The target, a DUF7574 domain-containing protein from unclassified Caudoviricetes (possibly one domain of it): MALVTKFNYETMTNEAVPGTEDFIAVHDFYGGGYDWSSFHAYYSPSARRFFWYTDSGCSCYGPMESVDSIGDFEVGSREDLIRAWNAWAVVTRDYDVTLDEKISGALEIRRFKEAA

The starting binder, a nanobody: EVQLQESGGGLVQAGGSLRLSCAASGSTSRIYRTGWYRQAPGKQREVVAVINAGGKTGYVDSVKGRFTISRDNAKNTVYLQMNSLKPEDTAVYYCNVPTGVSPDDEEWGKGTLVTVSS

The predicted pose of the binder on its target:
């Protein structure tokens, strides 16, 4: 059951992004209107590491359309992910992430229970 | 928080045409891909055509050359022009948009019935 997928227009199916087959959702944030920004965070039990990807676009493109493999993700510890989320939430160009949303996102990452 | 409403279904003779519409409302600025699916009696739901926000399209082989998917961004509406209809095209047609990266993160319309008589 792949959580991270990309639509393949030749096969007309959603296909797992290579290397992400065991990802568990940690934090998922969308902000903005026509010009959107997003932050996607996962945990890999096999790698024992957190992975995240930030994206932005307009009505022309969807999130994750440029992702081809696990190598396109940032990777690190829980603390690395918290720092990345906090930094991203402050500097996101097209949107204000509210203080409550920033705090809530950091808490969600902190409270995530790593699978065995 | 996206709501989808299909319209344009009906009864048509083989060889005829119909145009289906999928109107989106709610949080529509985040819609990046819309798909048409269909479910015939006793069969599993299948993809028919897909269009992304940039206009890239895909079709299942059984409808290529007969069906055309298009979008009107100003109206938040996606269309399916169905030409040269065959009895095997008889189905309930649904539109669908992803709402996240997981396969389960999606919204469906309620469907519109297309009946093609021989």
């Amino acid at each position: 059951m792949a959580l991270v997928t990309k639509f393949n227009y030749e096969t007309m199916t959603n296909e797992a992004v290579p290397g992400t087959e065991d990802f568990i959702a940690v934090h998922d944030f969308y902000g903005g209107g026509y010009d959107w920004s997003s932050f996607h965070a996962y945990y890999s039990p096999s790698a024992r590491r957190f992975f995240w990807y930030t994206d932005s676009g307009c009505s022309c493109y969807g999130p994750m359309e440029s992702v081809d493999s696990i190598g396109d993700f940032e990777v690190g510890s829980r603390e690395d992910l918290i720092r990345a989320w906090n930094a991203w939430a402050v500097v996101t160009r097209d949107y204000d992430v509210t203080l409550d949303e920033k705090i809530s996102g950091a808490l969600e990452i902190r409270r995530f229970k790593e699978a065995a | 928080e996206v709501q989808l409403q299909e319209s344009g279904g009906g009864l048509v003779q083989a060889g005829g045409s119909l145009r289906l519409s999928c109107a989106a409302s709610g949080s529509t600025s985040r819609i990046y891909r819309t798909g048409w699916y269909r479910q015939a009696p006793g069969k599993q739901r299948e993809v028919v055509a897909v269009i992304n926000a940039g206009g890239k399209t895909g079709y299942v082989d059984s409808v290529k050359g007969r069906f055309t998917i298009s979008r009107d961004n100003a109206k938040n509406t996606v269309y399916l022009q169905m030409n040269s209809l065959k009895p095997e095209d008889t189905a309930v047609y649904y539109c669908n948009v992803p709402t996240g990266v997981s396969p389960d993160d999606e919204e469906w319309g309620k469907g519109t019935l297309v009946t093609v008589s021989s």

The site combines target strands carrying Phe7, Met12 and Tyr30 with loops that include Tyr9 and the stretch from Cys58 to Pro63. The binder's CDR1 lies against target Tyr30 and Tyr61, CDR2 against Tyr9, Met12 and Cys60, and CDR3 against Thr5. All structures and binding outcomes here are computed predictions, not assay measurements.

Numbering is sequential along each chain, not by an antibody scheme. Each trial changes the parent, the best binder so far, which stays in place unless a variant improves on it.

Trial 1. What do R30G and R33H in CDR1 do alongside Y59F in CDR2?

Prediction: They are expected to reduce affinity. The parent's Arg30 packs against target Tyr30 and hydrogen-bonds to its backbone, Arg33 meets target Phe7, and binder Tyr59 grazes target Met12. Shortening both arginines may cost their contacts, but the variant cannot be placed reliably.

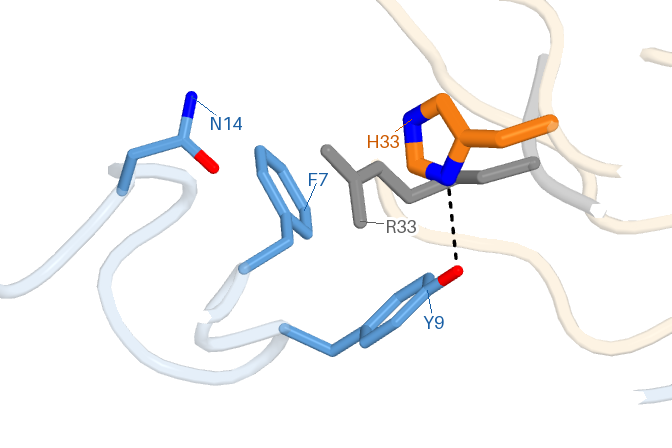
R33H near target Phe7, Tyr9 and Asn14, with the old side chain gray, the new one orange and target residues blue. Throughout, dashed lines are the polar contacts of just the one model drawn; the description keeps to bonds found in a majority of the models.

Trial 2. How does the binder fare with R30P and Y32F in CDR1 and S102Y in CDR3?

Prediction: This set is expected to enhance affinity and becomes the parent. Pro30 gives up arginine's hold on target Tyr30 and rests on target Tyr34 and Ser59. Phe32 keeps target Tyr61, Gly62 and Pro63 while adding Tyr30 and Trp36, an aromatic patch that plausibly suits a nonpolar ring. Where serine only brushed target Leu3, Tyr102 covers Leu3, Ala25 and Asp28. The broader packing may outweigh lost contacts with target Gly33 and Thr5, though no single change can be credited.

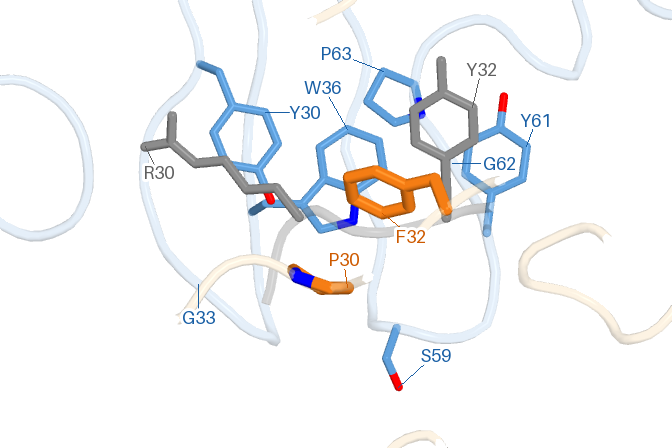
Y32F and R30P among target Tyr30, Trp36, Ser59 and Tyr61.

Trial 3. What follows from S29L and R33W in CDR1 with A53Y in CDR2?

Prediction: A large reduction in affinity is expected. In the parent, Ser29 skims target Tyr30, Arg33 lies on target Phe7, and Ala53 sits against target Cys60 and Tyr61. Bulkier residues may crowd these spots, but no dependable pose emerges to confirm it.

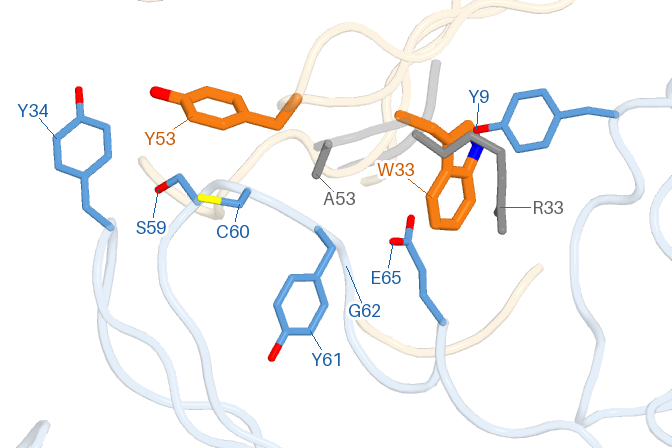
A53Y and R33W near target Tyr9, Cys60 and Tyr61.

Trial 4. What is the effect of Y59M in CDR2 and D104S in CDR3?

Prediction: Affinity is expected to stay about the same, so the parent is kept. The binder's Met59 grazes target Met12 as tyrosine did, and Ser104 loses aspartate's faint contact with target Met1. Both positions seem peripheral.

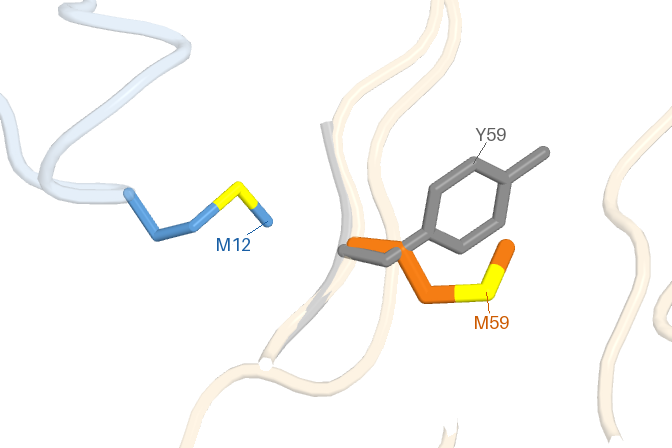
Y59M beside target Met12.

Trial 5. What about T28R in CDR1 with V50E in CDR2?

Prediction: The pair is expected to enhance affinity, and both changes carry forward. Arg28 just reaches target Gly33, where threonine had no steady partner. Glu50 packs on target Phe7, Tyr9 and Met12 as valine did, presumably through its methylene groups. Such similar contacts do not explain the gain.

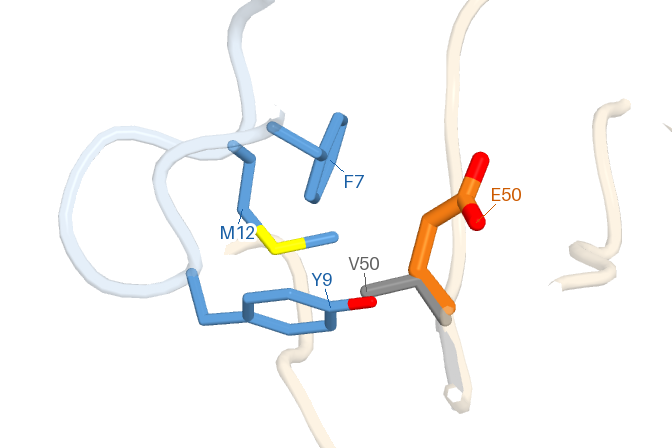
V50E with target Phe7, Tyr9 and Met12.

Trial 6. How do A53T in CDR2 and Y102L in CDR3 compare with the parent?

Prediction: They are expected to reduce affinity sharply. The parent's Ala53 rests on target Cys60, and its Tyr102 spans target Leu3, Ala25, Asp28 and Tyr42. Threonine's branch may fit poorly and leucine may cover less, but the variant's position is too uncertain to tell.

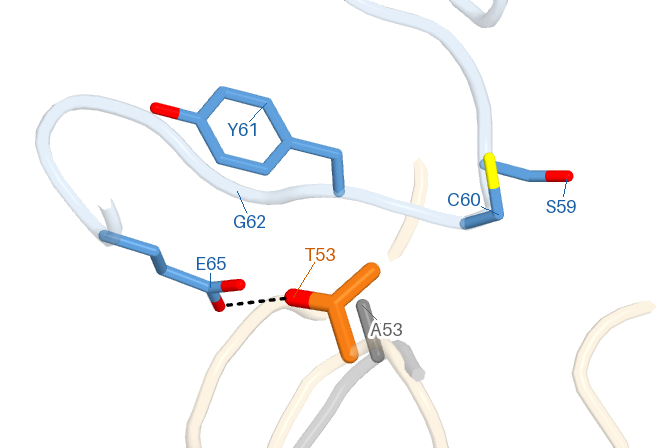
A53T near target Ser59, Cys60 and Tyr61.

Trial 7. What happens when Y102L is paired with T57E in CDR2?

Prediction: Reduced affinity is expected. Glu57, like threonine, only skirts target Tyr9. Leu102 keeps target Leu3 and Ala25 but loses Asp28 and Tyr42, and the binder's Val101 leaves target His40. Thinner CDR3 packing is the likelier cause.

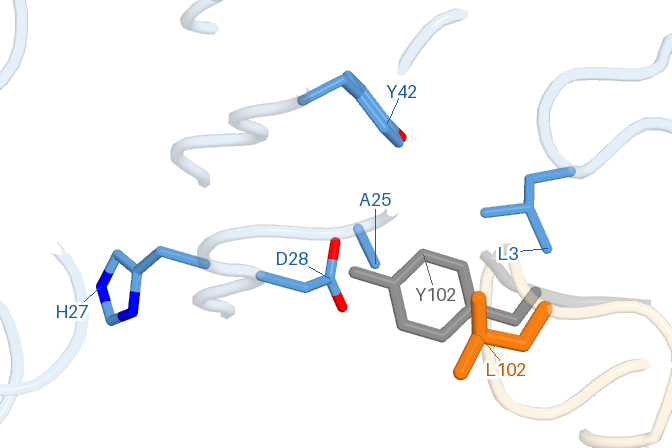
Y102L near target Leu3, Ala25, Asp28 and Tyr42.

Trial 8. What comes of K56I in CDR2 and P103Y in CDR3?

Prediction: These changes are expected to reduce affinity greatly. Ile56 retains lysine's contact with target Tyr9, while Tyr103 finds no steady partner in place of proline's contact with target Leu3. Proline may also help shape the loop. The binder's Tyr102 gains target His40, apparently too little to compensate.

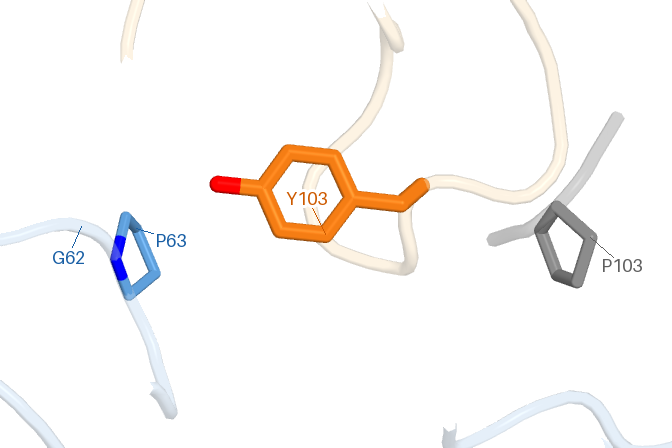
P103Y near target Gly62 and Pro63, with the old binder laid onto the new pose.

Trial 9. How does the binder respond to G58P in CDR2 and Y102N in CDR3?

Prediction: Affinity is expected to fall steeply. The parent's Gly58 lies at the edge of target Tyr9 and Met12, and proline would restrict its backbone. Asparagine lacks the ring that covers target Leu3, Ala25, Asp28 and Tyr42. Either could matter, as the variant has no trustworthy pose.

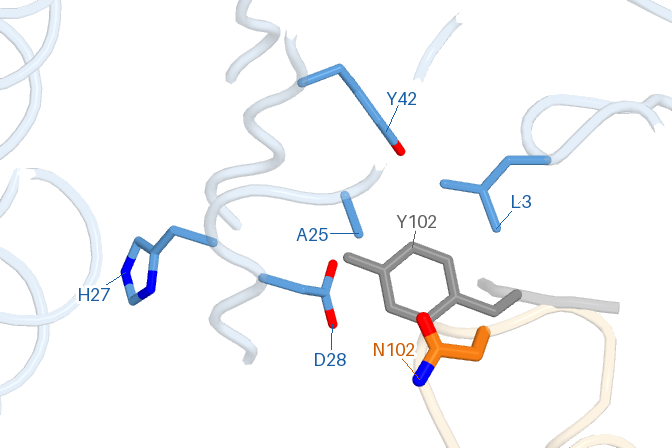
Y102N near target Leu3, Ala25 and Asp28, with the variant laid onto the parent's pose.

Trial 10. What do N52Y and Y59L, both in CDR2, do?

Prediction: They are expected to reduce affinity by a wide margin. The parent's Asn52 lightly touches target Tyr9 and Glu65, and its Tyr59 target Met12. The variant's placement is unresolved, but since position 59 tolerated methionine, a ring at 52 is the stronger suspect.

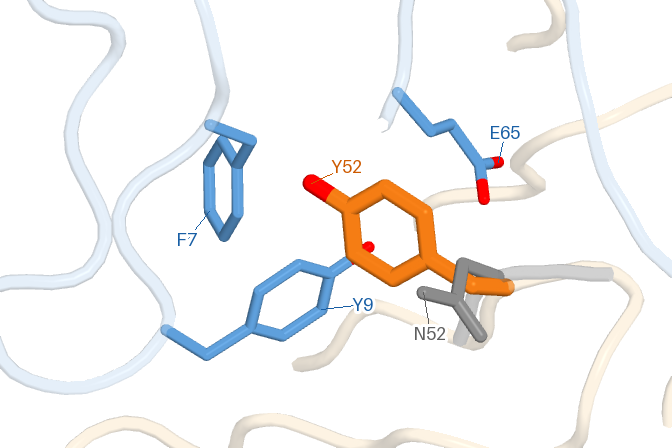
N52Y near target Phe7, Tyr9 and Glu65, with the variant laid onto the parent's pose.

Trial 11. What results from P30F in CDR1 and I51T in CDR2?

Prediction: The expected result is reduced affinity. Phe30 keeps target Ser59 but loses proline's contacts with target Gly33 and Tyr34. The binder's Ser29 leaves target Tyr30 and its Phe32 leaves target Tyr61, although Arg28 gains a hydrogen bond to the Tyr30 backbone. Thr51 grazes target Tyr9 as isoleucine did, so a reseated CDR1 seems the better explanation.

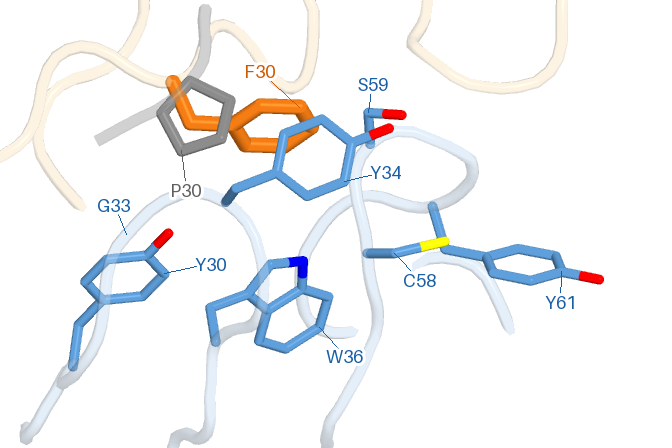
P30F among target Gly33, Tyr34, Ser59 and Tyr61.

Trial 12. How do S29R in CDR1 and V101N in CDR3 fare?

Prediction: Together they are expected to enhance affinity, giving a new parent. Arg29 packs on target Tyr30, as serine did. Asn101 keeps valine's contact with target His40 and adds packing and a hydrogen bond with target Asp28. An amide suits that carboxylate, though its share of the gain is not isolated.

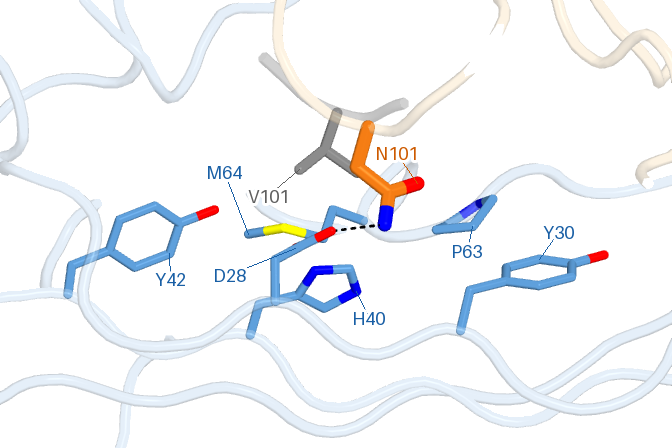
V101N near target Asp28 and His40.

Trial 13. What is the effect of F32W and R33M in CDR1?

Prediction: They are expected to reduce affinity. Trp32 meets the same target patch as phenylalanine, and binder Met33 keeps target Phe7 while adding Tyr9. The binder's Ala53 loses target Tyr61, but the contacts otherwise say little about the decline.

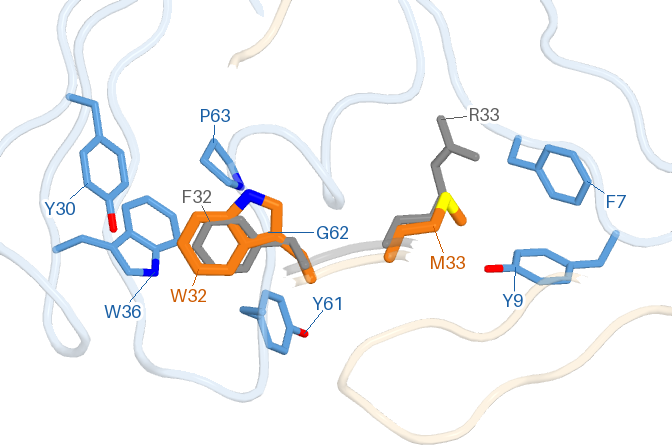
F32W and R33M with target Phe7, Tyr9, Tyr30, Trp36 and Tyr61.

Trial 14. What about N52W and G58L in CDR2?

Prediction: A severe reduction in affinity is expected. The parent's Asn52 and Gly58 both border target Tyr9, with Glu65 and Met12 on their respective sides. No convincing pose forms. As in trials 9 and 10, light contact may not mean spare room.

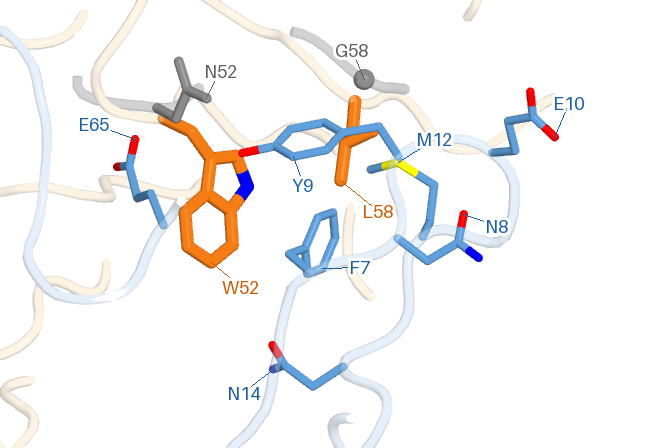
N52W and G58L near target Tyr9, Met12 and Glu65, with the variant laid onto the parent's pose.

Trial 15. What follows from G58Q in CDR2 with Y102L in CDR3?

Prediction: This pair is expected to reduce affinity heavily. Glutamine adds bulk beside target Tyr9 and Met12, and leucine replaces the ring lying on target Leu3, Ala25 and Asp28. The variant cannot be positioned with confidence, so the two effects remain entangled.

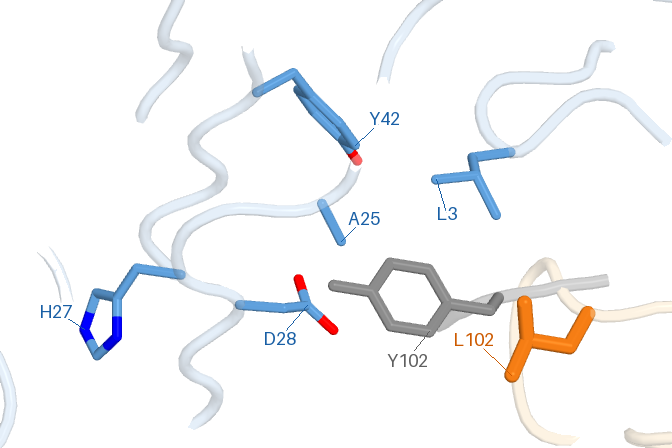
Y102L near target Leu3, Ala25 and Asp28.

Trial 16. What happens when R29S in CDR1 and E50V in CDR2 restore the starting residues?

Prediction: Affinity is expected to drop substantially. The binder's Ser29 still packs on target Tyr30, and Val50 keeps target Phe7 and Met12 while adding Tyr9. At least one of Arg29 and Glu50 therefore appears to matter, for reasons the contacts do not reveal.

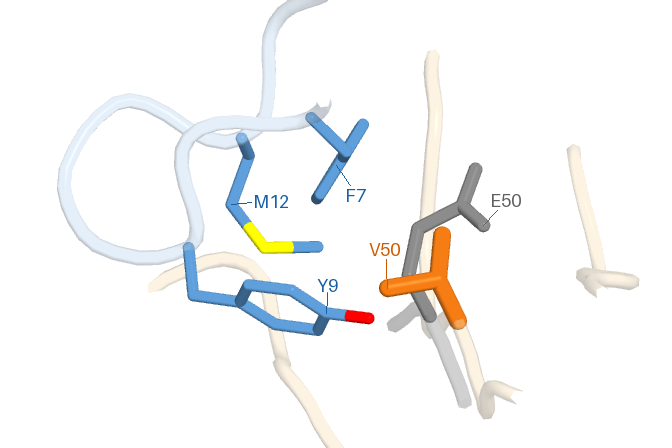
E50V beside target Phe7, Tyr9 and Met12.

Trial 17. What do F32M in CDR1, E50M in CDR2 and D104I in CDR3 do together?

Prediction: They are expected to reduce affinity greatly. Met32 loses target Trp36 and Tyr61, Met50 trades target Met12 for Tyr9, and Ile104 no longer brushes target Met1. The binder's Asn101 also loses target His40 and its hydrogen bond to Asp28, while Tyr102 leaves target Ala25. Both CDR1 and CDR3 seem to loosen.

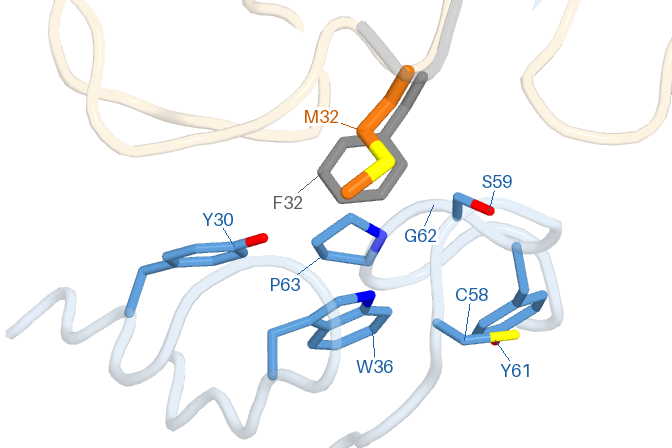
F32M among target Tyr30, Trp36, Tyr61 and Pro63.

Trial 18. How does Y102L in CDR3 fare with R28K in CDR1?

Prediction: Reduced affinity is expected. Lys28 keeps arginine's charge and grazes target Gly32 and Gly33. Leu102 loses target Leu3 and Ala25 and merely skims Asp28, which now lies close to the binder's like-charged Asp105. Since the CDR1 change is mild, the missing ring is the more probable cause.

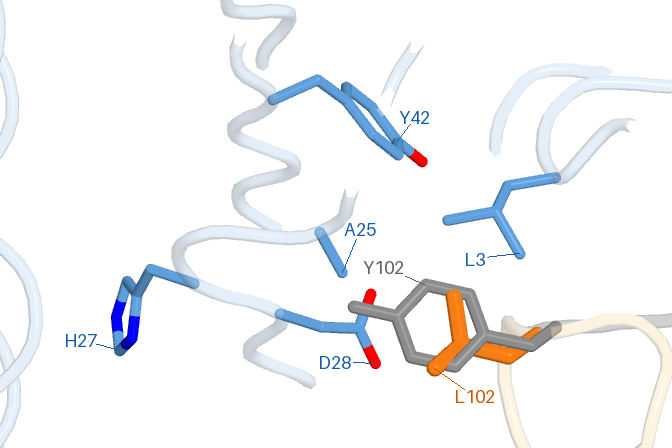
Y102L beside target Leu3, Ala25 and Asp28.

The best design overall comes from trial 12 and carries T28R, S29R, R30P, Y32F, V50E, V101N and S102Y. Its predicted affinity is far better than the starting binder's, with moderate confidence in the modelled interface.

Its sequence: EVQLQESGGGLVQAGGSLRLSCAASGSRRPIFRTGWYRQAPGKQREVVAEINAGGKTGYVDSVKGRFTISRDNAKNTVYLQMNSLKPEDTAVYYCNVPTGNYPDDEEWGKGTLVTVSS

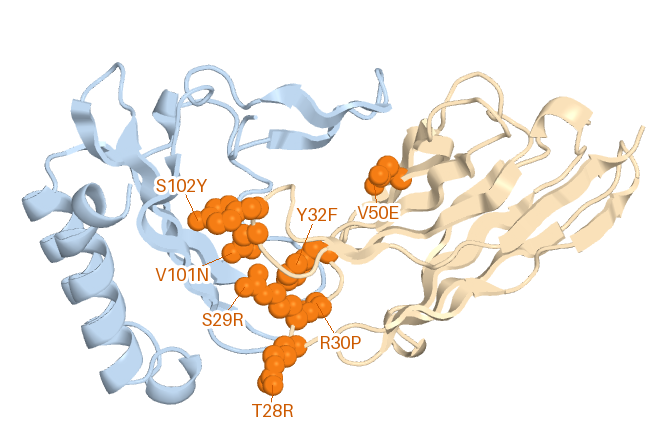
The whole final complex, with the target pale blue, the binder pale orange and side chains that differ from the start as orange spheres.

For this target, the predictions favor phenylalanine at binder position 32 against target Tyr30, Trp36 and Tyr61 through Pro63, supported by Pro30 and by arginines at 29 and 33. In CDR3 they favor a hydrogen-bonding amide at 101 for target Asp28, tyrosine at 102 across target Leu3, Ala25 and Asp28, and proline at 103. In CDR2 they favor Glu50 against target Phe7 and Met12, Lys56 on target Tyr9, and a small Ala53 next to Gly54, whose backbone hydrogen-bonds to that of target Cys60. Framework Val47 also packs on target Met12.

The predictions weigh against larger residues at binder positions 52, 53 and 58, and against giving up the rings at 32 and 102. Because every trial combines changes, each preference remains an inference.